Biochemist: The target is an antibiotic biosynthesis monooxygenase family protein from Pseudomonadota.

Target sequence: MREGAGITELAFLRVRDSHGPAFEAAFAGAAGLVKRAEGHLGHRLVRALDHADLYLLEVHWRDLAAHVEVFEASEAHAVLMETLEPFLVDEPHVIHVPAHPGMDLPRQQPRRGAA

Starting binder: MSEEERKERREREFWRQYEELKRQLRRMWENPDEYKEKLKEYREKSPLVDEQLEVMERFKNATDEEERRRLRREMRRLQYAIVRDVVRYRLRNQ

Modelled complex:
């Protein structure tokens, strides 16, 4: 297990038709459960621009263990999922990516003609 | 294949199997007899299986709404832990 390598959880949440505002309010009320989790480094919930019933929950974790061994085993996670479950069409689809994605930032090359 | 590539491949396989098994087992909650039989297959892979079977029996018999919610939360916690145990077992030096 590589300790100290940050990870980002990307949870795709499909919300029942017409339930978006209620889902957002429910998450806002429960967000402290994620925010106070050990190893939590940040999160955001956003609605997809081109899919009205799709949300992306990004959660940044210190490492894999903080997410899958500690948080997902916790009462806080169980309460979070209990809160969100009535709004969801199906179980969240989750993928994990490195906290520091590849070099797609433009600052590695001097900008010609910009300065 | 380099050593680093092998480690990355094993990590991706863990994440993939972990997420897939979580969804698979959660959907089986709709069929409790099928779910219980699947859990019994995992007894040697997770010490939590028998606890989950006990919680499921308590949930089946509970009539109080708050107790049922608490037991359902416990079932979810245990299921995630069992999934971690099972996938870890599967990927350990096979």
């Amino acid at each position: 297990m590589r300790e100290g390598a940050g990870i980002t959880e990307l949870a795709f949440l499909r919300v029942r038709d017409s339930h978006g505002p209620a889902f957002e309010a429910a998450f806002a009320g429960a967000a402290g459960l994620v925010k106070r989790a050990e190893g939590h480094l940040g999160h955001r919930l956003v609605r997809a621009l081109d899919h009205a019933d799709l949300y992306l929950l990004e959660v940044h974790w210190r490492d894999l263990a903080a997410h899958v061994e500690v948080f997902e085993a916790s009462e806080a996670h169980a309460v979070l999922m209990e809160t969100l479950e009535p709004f969801l069409v199906d179980e969240p689809h989750v993928i994990h990516v490195p906290a520091h994605p590849g070099m797609d930032l433009p600052r590695q090359q001097p900008r010609r003609g910009a300065a | 294949m380099s050593e680093e590539e092998r480690k990355e491949r094993r990590e991706r396989e863990f994440w993939r199997q972990y997420e897939e098994l979580k969804r698979q087992l959660r959907r089986m909650w709709e069929n409790p007899d099928e779910y219980k039989e699947k859990l019994k297959e995992y007894r040697e892979k997770s010490p939590l299986v028998d606890e989950q079977l006990e919680v499921m029996e308590r949930f089946k018999n509970a009539t109080d709404e708050e107790e049922r919610r608490r037991l359902r939360r416990e079932m979810r916690r245990l299921q995630y832990a069992i999934v971690r145990d099972v996938v870890r077992y599967r990927l350990r030096n096979q």

Structural biologist: Every structure and binding outcome here is computed, not measured.

Biochemist: The binder's R77, in helix 4, hydrogen-bonds to the backbone of target A73 and rests against S74 and A78. Does R77F hurt binding?

Structural biologist: Yes, predicted binding falls sharply, and no reliable pose emerges. Phenylalanine's side chain cannot donate that hydrogen bond, which may contribute.

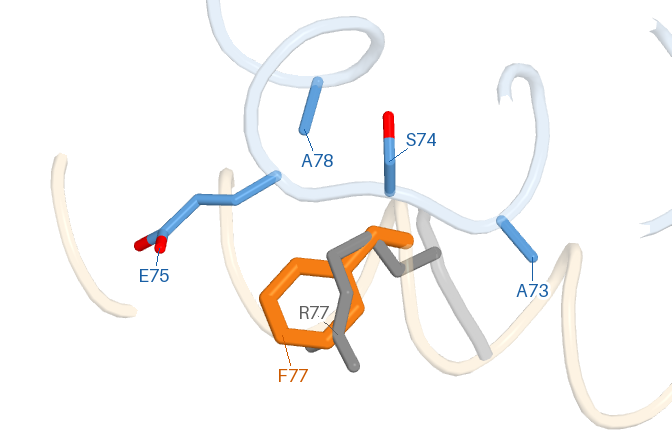
R77F beside target A73, S74, E75 and A78, with the old side chain gray, the new one orange and target residues blue. These views use one predicted model apiece and draw its polar contacts as dashes; a bond that most other predictions lack is treated as absent in the text.

Biochemist: Next, R77E comes with R26Y, replacing a helix 1 arginine that salt-bridges to target E85 and E91. True or false: binding changes very little.

Structural biologist: False; modelled binding deteriorates greatly, leaving the pose uncertain. Removing two positive charges and adding a negative one probably suits this acidic surface poorly.

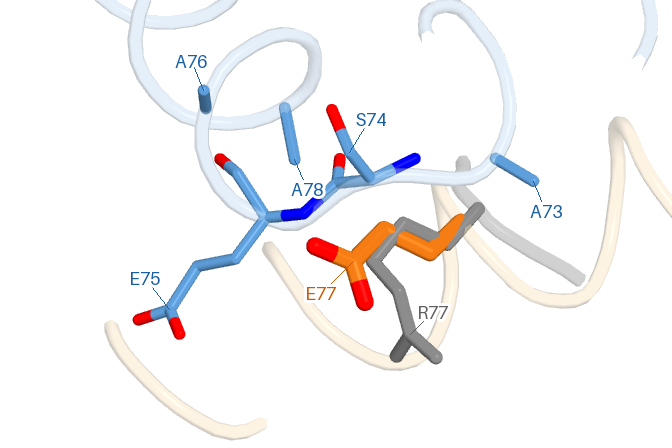
R77E near target A73, S74, E75 and A78.

Biochemist: In helix 1, Y18 touches target V68 and hydrogen-bonds to E72, while R27 pairs with target D90. Should Y18I with R27A keep, gain or lose binding?

Structural biologist: It is likely to lose binding. Neither replacement makes steady contact, the binder's E19 leaves target V94 and H96, and R26 loses its bridge to E85. Shorter side chains without polar tips could explain this, though either change may be responsible.

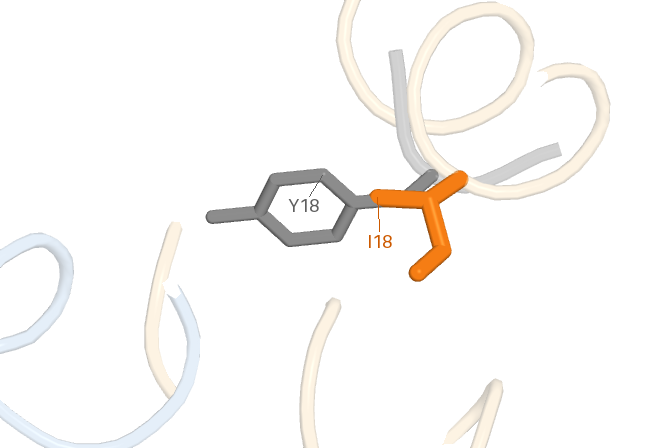
Y18I, with no target residue near enough to draw.

Biochemist: K22 in helix 1 bridges to target E72. R76 in helix 4 lies against target M81 and bridges to E85 and E91. Does K22N with R76W lose affinity?

Structural biologist: Yes, much of the predicted affinity goes, with no dependable pose. Both replacements are neutral and cannot form those bridges, but I cannot apportion the loss.

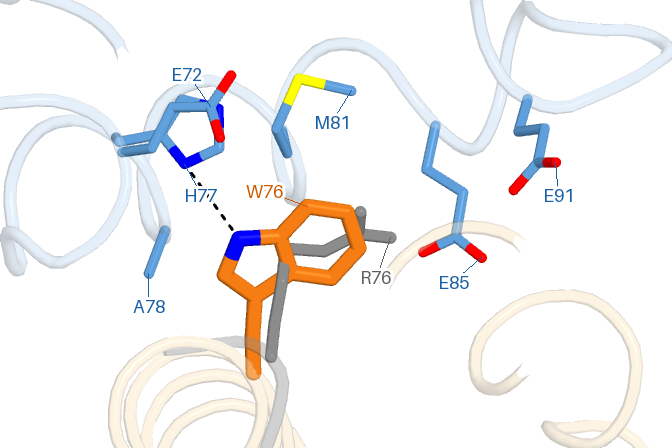
R76W among target E72, H77, M81, E85 and E91.

Biochemist: E11 in helix 1 has no steady contact. R84 in helix 4 touches target V68 and E69, hydrogen-bonding to the V68 backbone. Does E11A with R84Y hurt?

Structural biologist: Yes, heavily in the prediction, which cannot place the binder with confidence. I suspect the loss of arginine's flexible reach to the backbone, though E11A is not excluded.

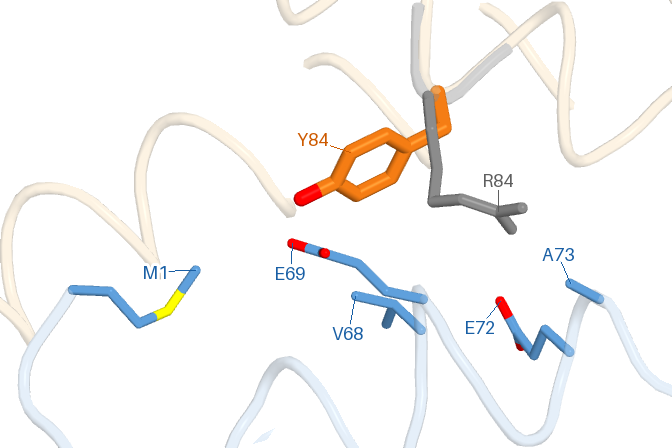
R84Y near target V68, E69, E72 and A73.

Biochemist: R73 in helix 4 bridges to target E75 and E82 and lies across A78 and V79. True or false: R73I makes little difference.

Structural biologist: False; predicted binding improves, and this becomes the parent sequence. Isoleucine keeps the packing against A78, V79 and E82, while the binder's R72 switches its bridge from E85 to E82. The small hydrophobic patch seems to suit a compact nonpolar group, with a neighbor supplying the charge.

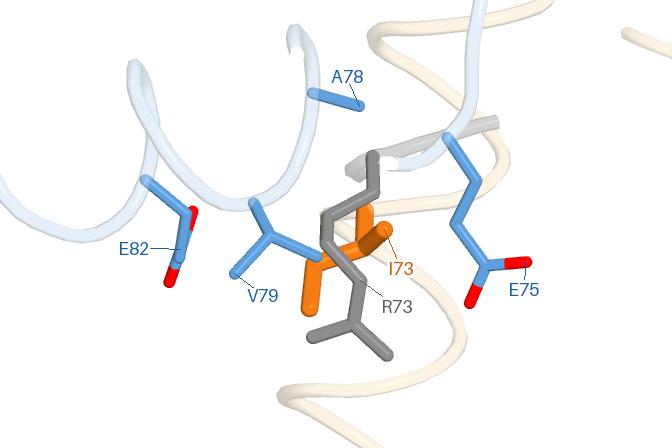
R73I against target E75, A78, V79 and E82.

Biochemist: Now I73Y replaces that isoleucine, and R23L removes a helix 1 arginine that only grazes target E91. What is expected of binding?

Structural biologist: A large loss is likely, and no convincing pose remains. Tyrosine may be too big for the patch, although R23L also removes a charge near an acid.

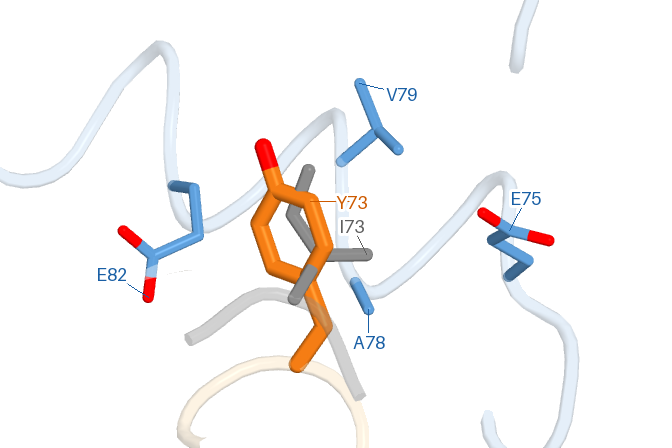
I73Y beside target E75, A78, V79 and E82.

Biochemist: Does I73W alone, at that same A78 and V79 patch, cost affinity?

Structural biologist: Yes, computed affinity drops steeply and the pose is unresolved. This time position 73 alone is responsible, supporting the idea that a large ring fits badly.

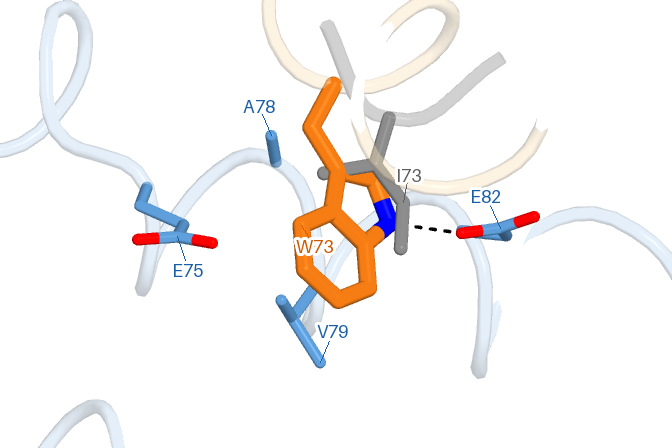
I73W beside target E75, A78, V79 and E82.

Biochemist: In the parent sequence, I73 touches target A78, V79 and E82, and R77 touches S74 and E75. Does I73L with R77L hurt?

Structural biologist: Yes, the modelled loss is large. L73 keeps A78 and V79, but both it and the binder's R69 lose E82. L77 retains its neighbors and adds A78, and helix 1 gains contacts, so packing hardly explains the drop. Losing the charge beside E75 might matter.

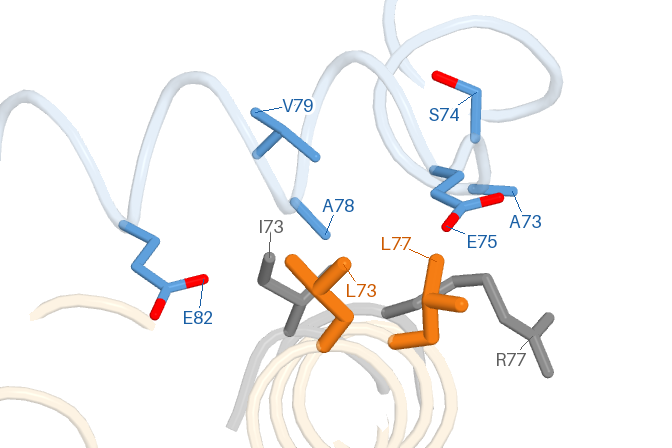
I73L and R77L along target S74, E75, A78, V79 and E82.

Biochemist: K22 pairs with target E72, and Y80 in helix 4 rests on E72 and H77. True or false: K22Y with Y80R leaves binding much as it is.

Structural biologist: False; predicted binding is far weaker, with no trustworthy pose. Charge and ring trade places around E72, so their exact placement may matter.

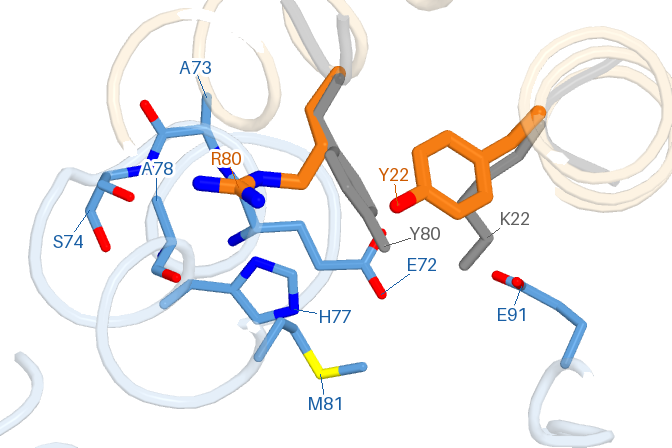
Y80R and K22Y around target E72, H77, M81 and E91.

Biochemist: K22N again removes the lysine facing target E72, now with R69S in helix 4, where arginine touches target E82. Is binding kept, gained or lost?

Structural biologist: Likely lost, by a wide margin. The pose shifts and neither new residue holds a contact. The binder's Y18 leaves V68, and R72 and R76 stop packing against E82. Short neutral side chains probably cannot reach and hold these acids.

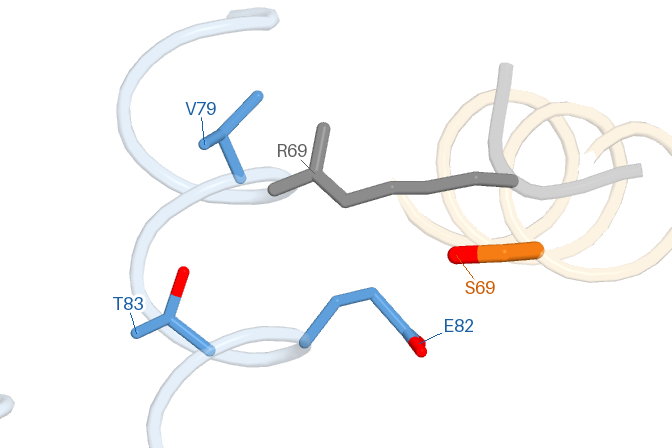
R69S near target V79, E82 and T83.

Biochemist: Does K22Q with R77F, replacing the residues at target E72 and at S74 and E75, lose affinity?

Structural biologist: Yes, a great deal in the prediction, and the pose is undetermined. R77F is already unfavorable alone in the starting binder, so this says little about glutamine.

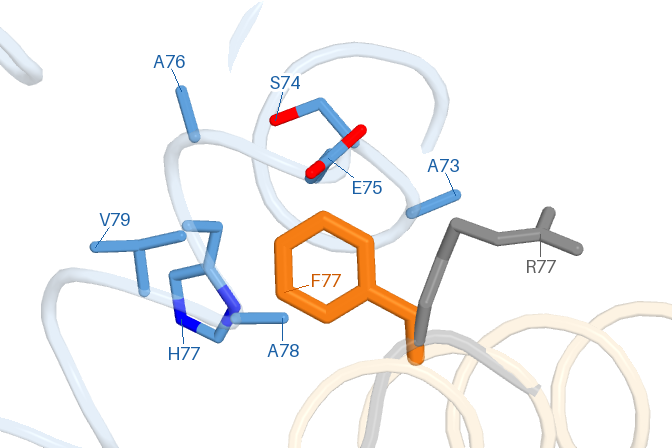
R77F near target A73, S74, E75 and A78.

Biochemist: E44 sits in a binder loop with no steady target contact, and R88 in helix 4 bridges to target E69. Does E44G with R88F hurt?

Structural biologist: No, it is predicted to help, and both changes join the parent sequence. F88 packs against E69, perhaps along its nonpolar stem, while G44 makes no steady contact. That bridge looks dispensable, but neither change can claim the gain alone.

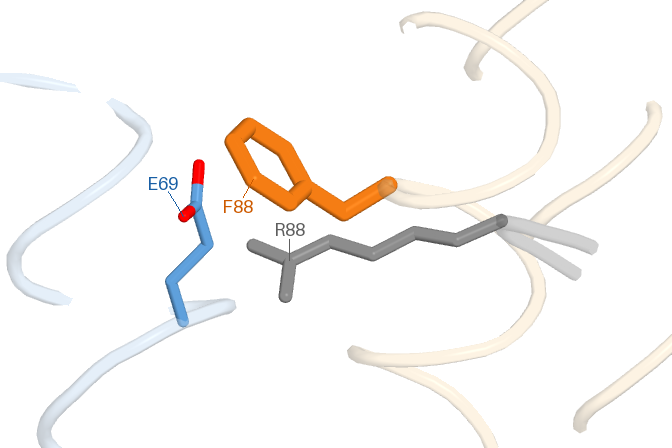
R88F beside target E69.

Biochemist: W15 in helix 1 touches target L64, V68 and H96. R76 now lies on target A78 and M81 and bridges to E82 and E85. True or false: W15A with R76Y changes little.

Structural biologist: False; computed binding improves, and both are carried forward. Y76 packs against all four of those residues. A15 keeps L64 and V68, and the binder's E11 and R12 reach L64, though R77 leaves S74 and Y80 leaves E72. Alanine may let helix 1 settle closer while tyrosine covers the M81 surface, but their contributions are inseparable.

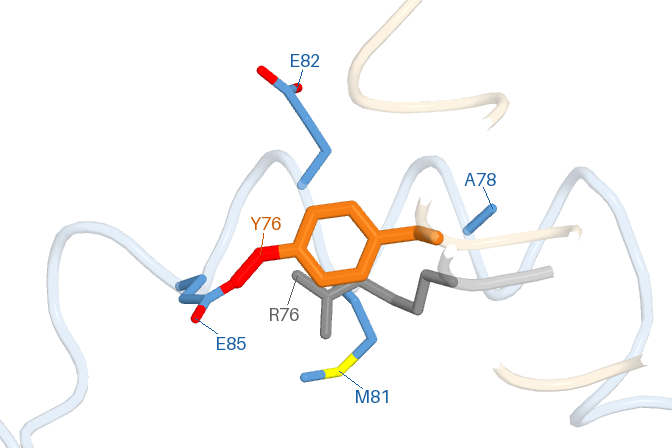
R76Y against target A78, M81, E82 and E85.

Biochemist: D33 in helix 2 has no steady target contact. What should D33E do to binding?

Structural biologist: It is likely to keep it about the same, and the parent sequence stands. E33 has no steady contact either, as one might expect of a conservative change outside the interface. The binder's E11 moves away from the like-charged target D63, without evident benefit.

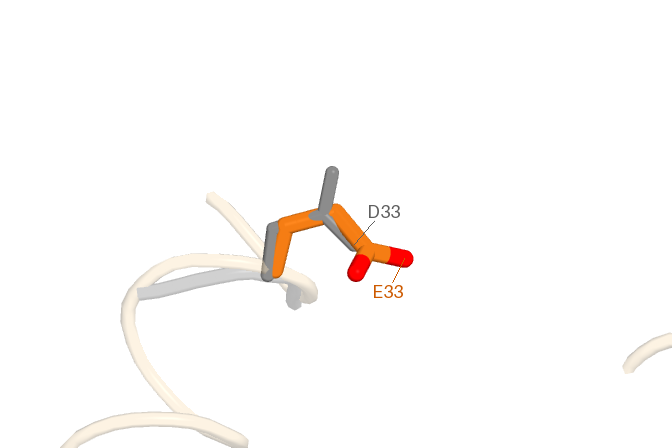
D33E, with no target residue near enough to draw.

Biochemist: F14 in helix 1 rests on target V68 and E69, and I73 on A78, V79 and E82. Does F14R with I73A lose affinity?

Structural biologist: Yes, predicted affinity falls greatly and the pose shifts. R14 has no steady contact, the binder's A73 touches only A78, and E11 and R12 leave L64. Thinning the hydrophobic packing on both helices is a plausible cause.

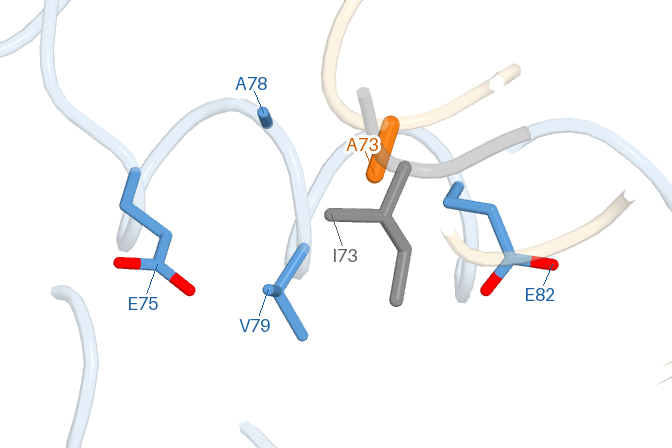
I73A beside target E75, A78, V79 and E82.

Biochemist: Which design comes out best overall?

Structural biologist: The one carrying W15A, E44G, R73I, R76Y and R88F. It is predicted to bind far better than the start, with a confidently modelled interface.

Final binder: MSEEERKERREREFARQYEELKRQLRRMWENPDEYKEKLKEYRGKSPLVDEQLEVMERFKNATDEEERRRLRIEMYRLQYAIVRDVVFYRLRNQ

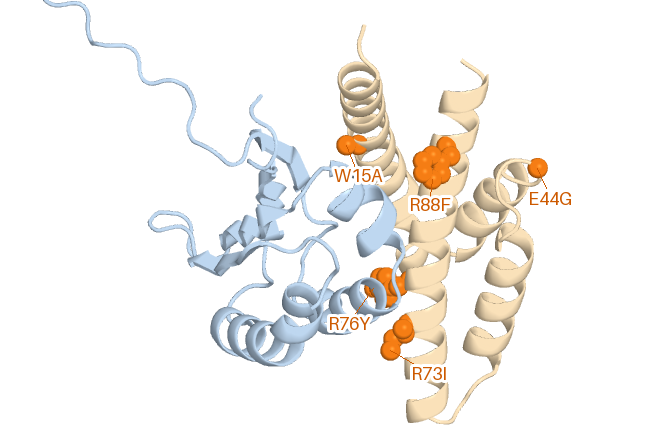
The final complex, with the target pale blue, the binder pale orange and the changed side chains as orange spheres.

Biochemist: What does this target want from a binder?

Structural biologist: The predictions favor nonpolar packing bordered by positive charge, carried on helices 1 and 4. The binder's F14, A15 and Y18 cover the target's L64 and V68 region, with Y18 also hydrogen-bonding to E72. Isoleucine at 73 suits target A78 and V79, Y76 and Y80 meet M81, and F88 lies against E69.

Around these, they favor keeping the binder's K22 for target E72, R26 for E85 and E91, R69 and R72 for E82, R77 beside E75, and R84 for the backbone near E69. Much of that rests on paired changes, so individual roles are inferred.

They disfavor tryptophan at 73 and phenylalanine at 77, and probably also tyrosine or alanine at 73 and uncharged residues at 22. Not every salt bridge needs preserving: those at 73, 76 and 88 all give way to packing in designs predicted to bind better.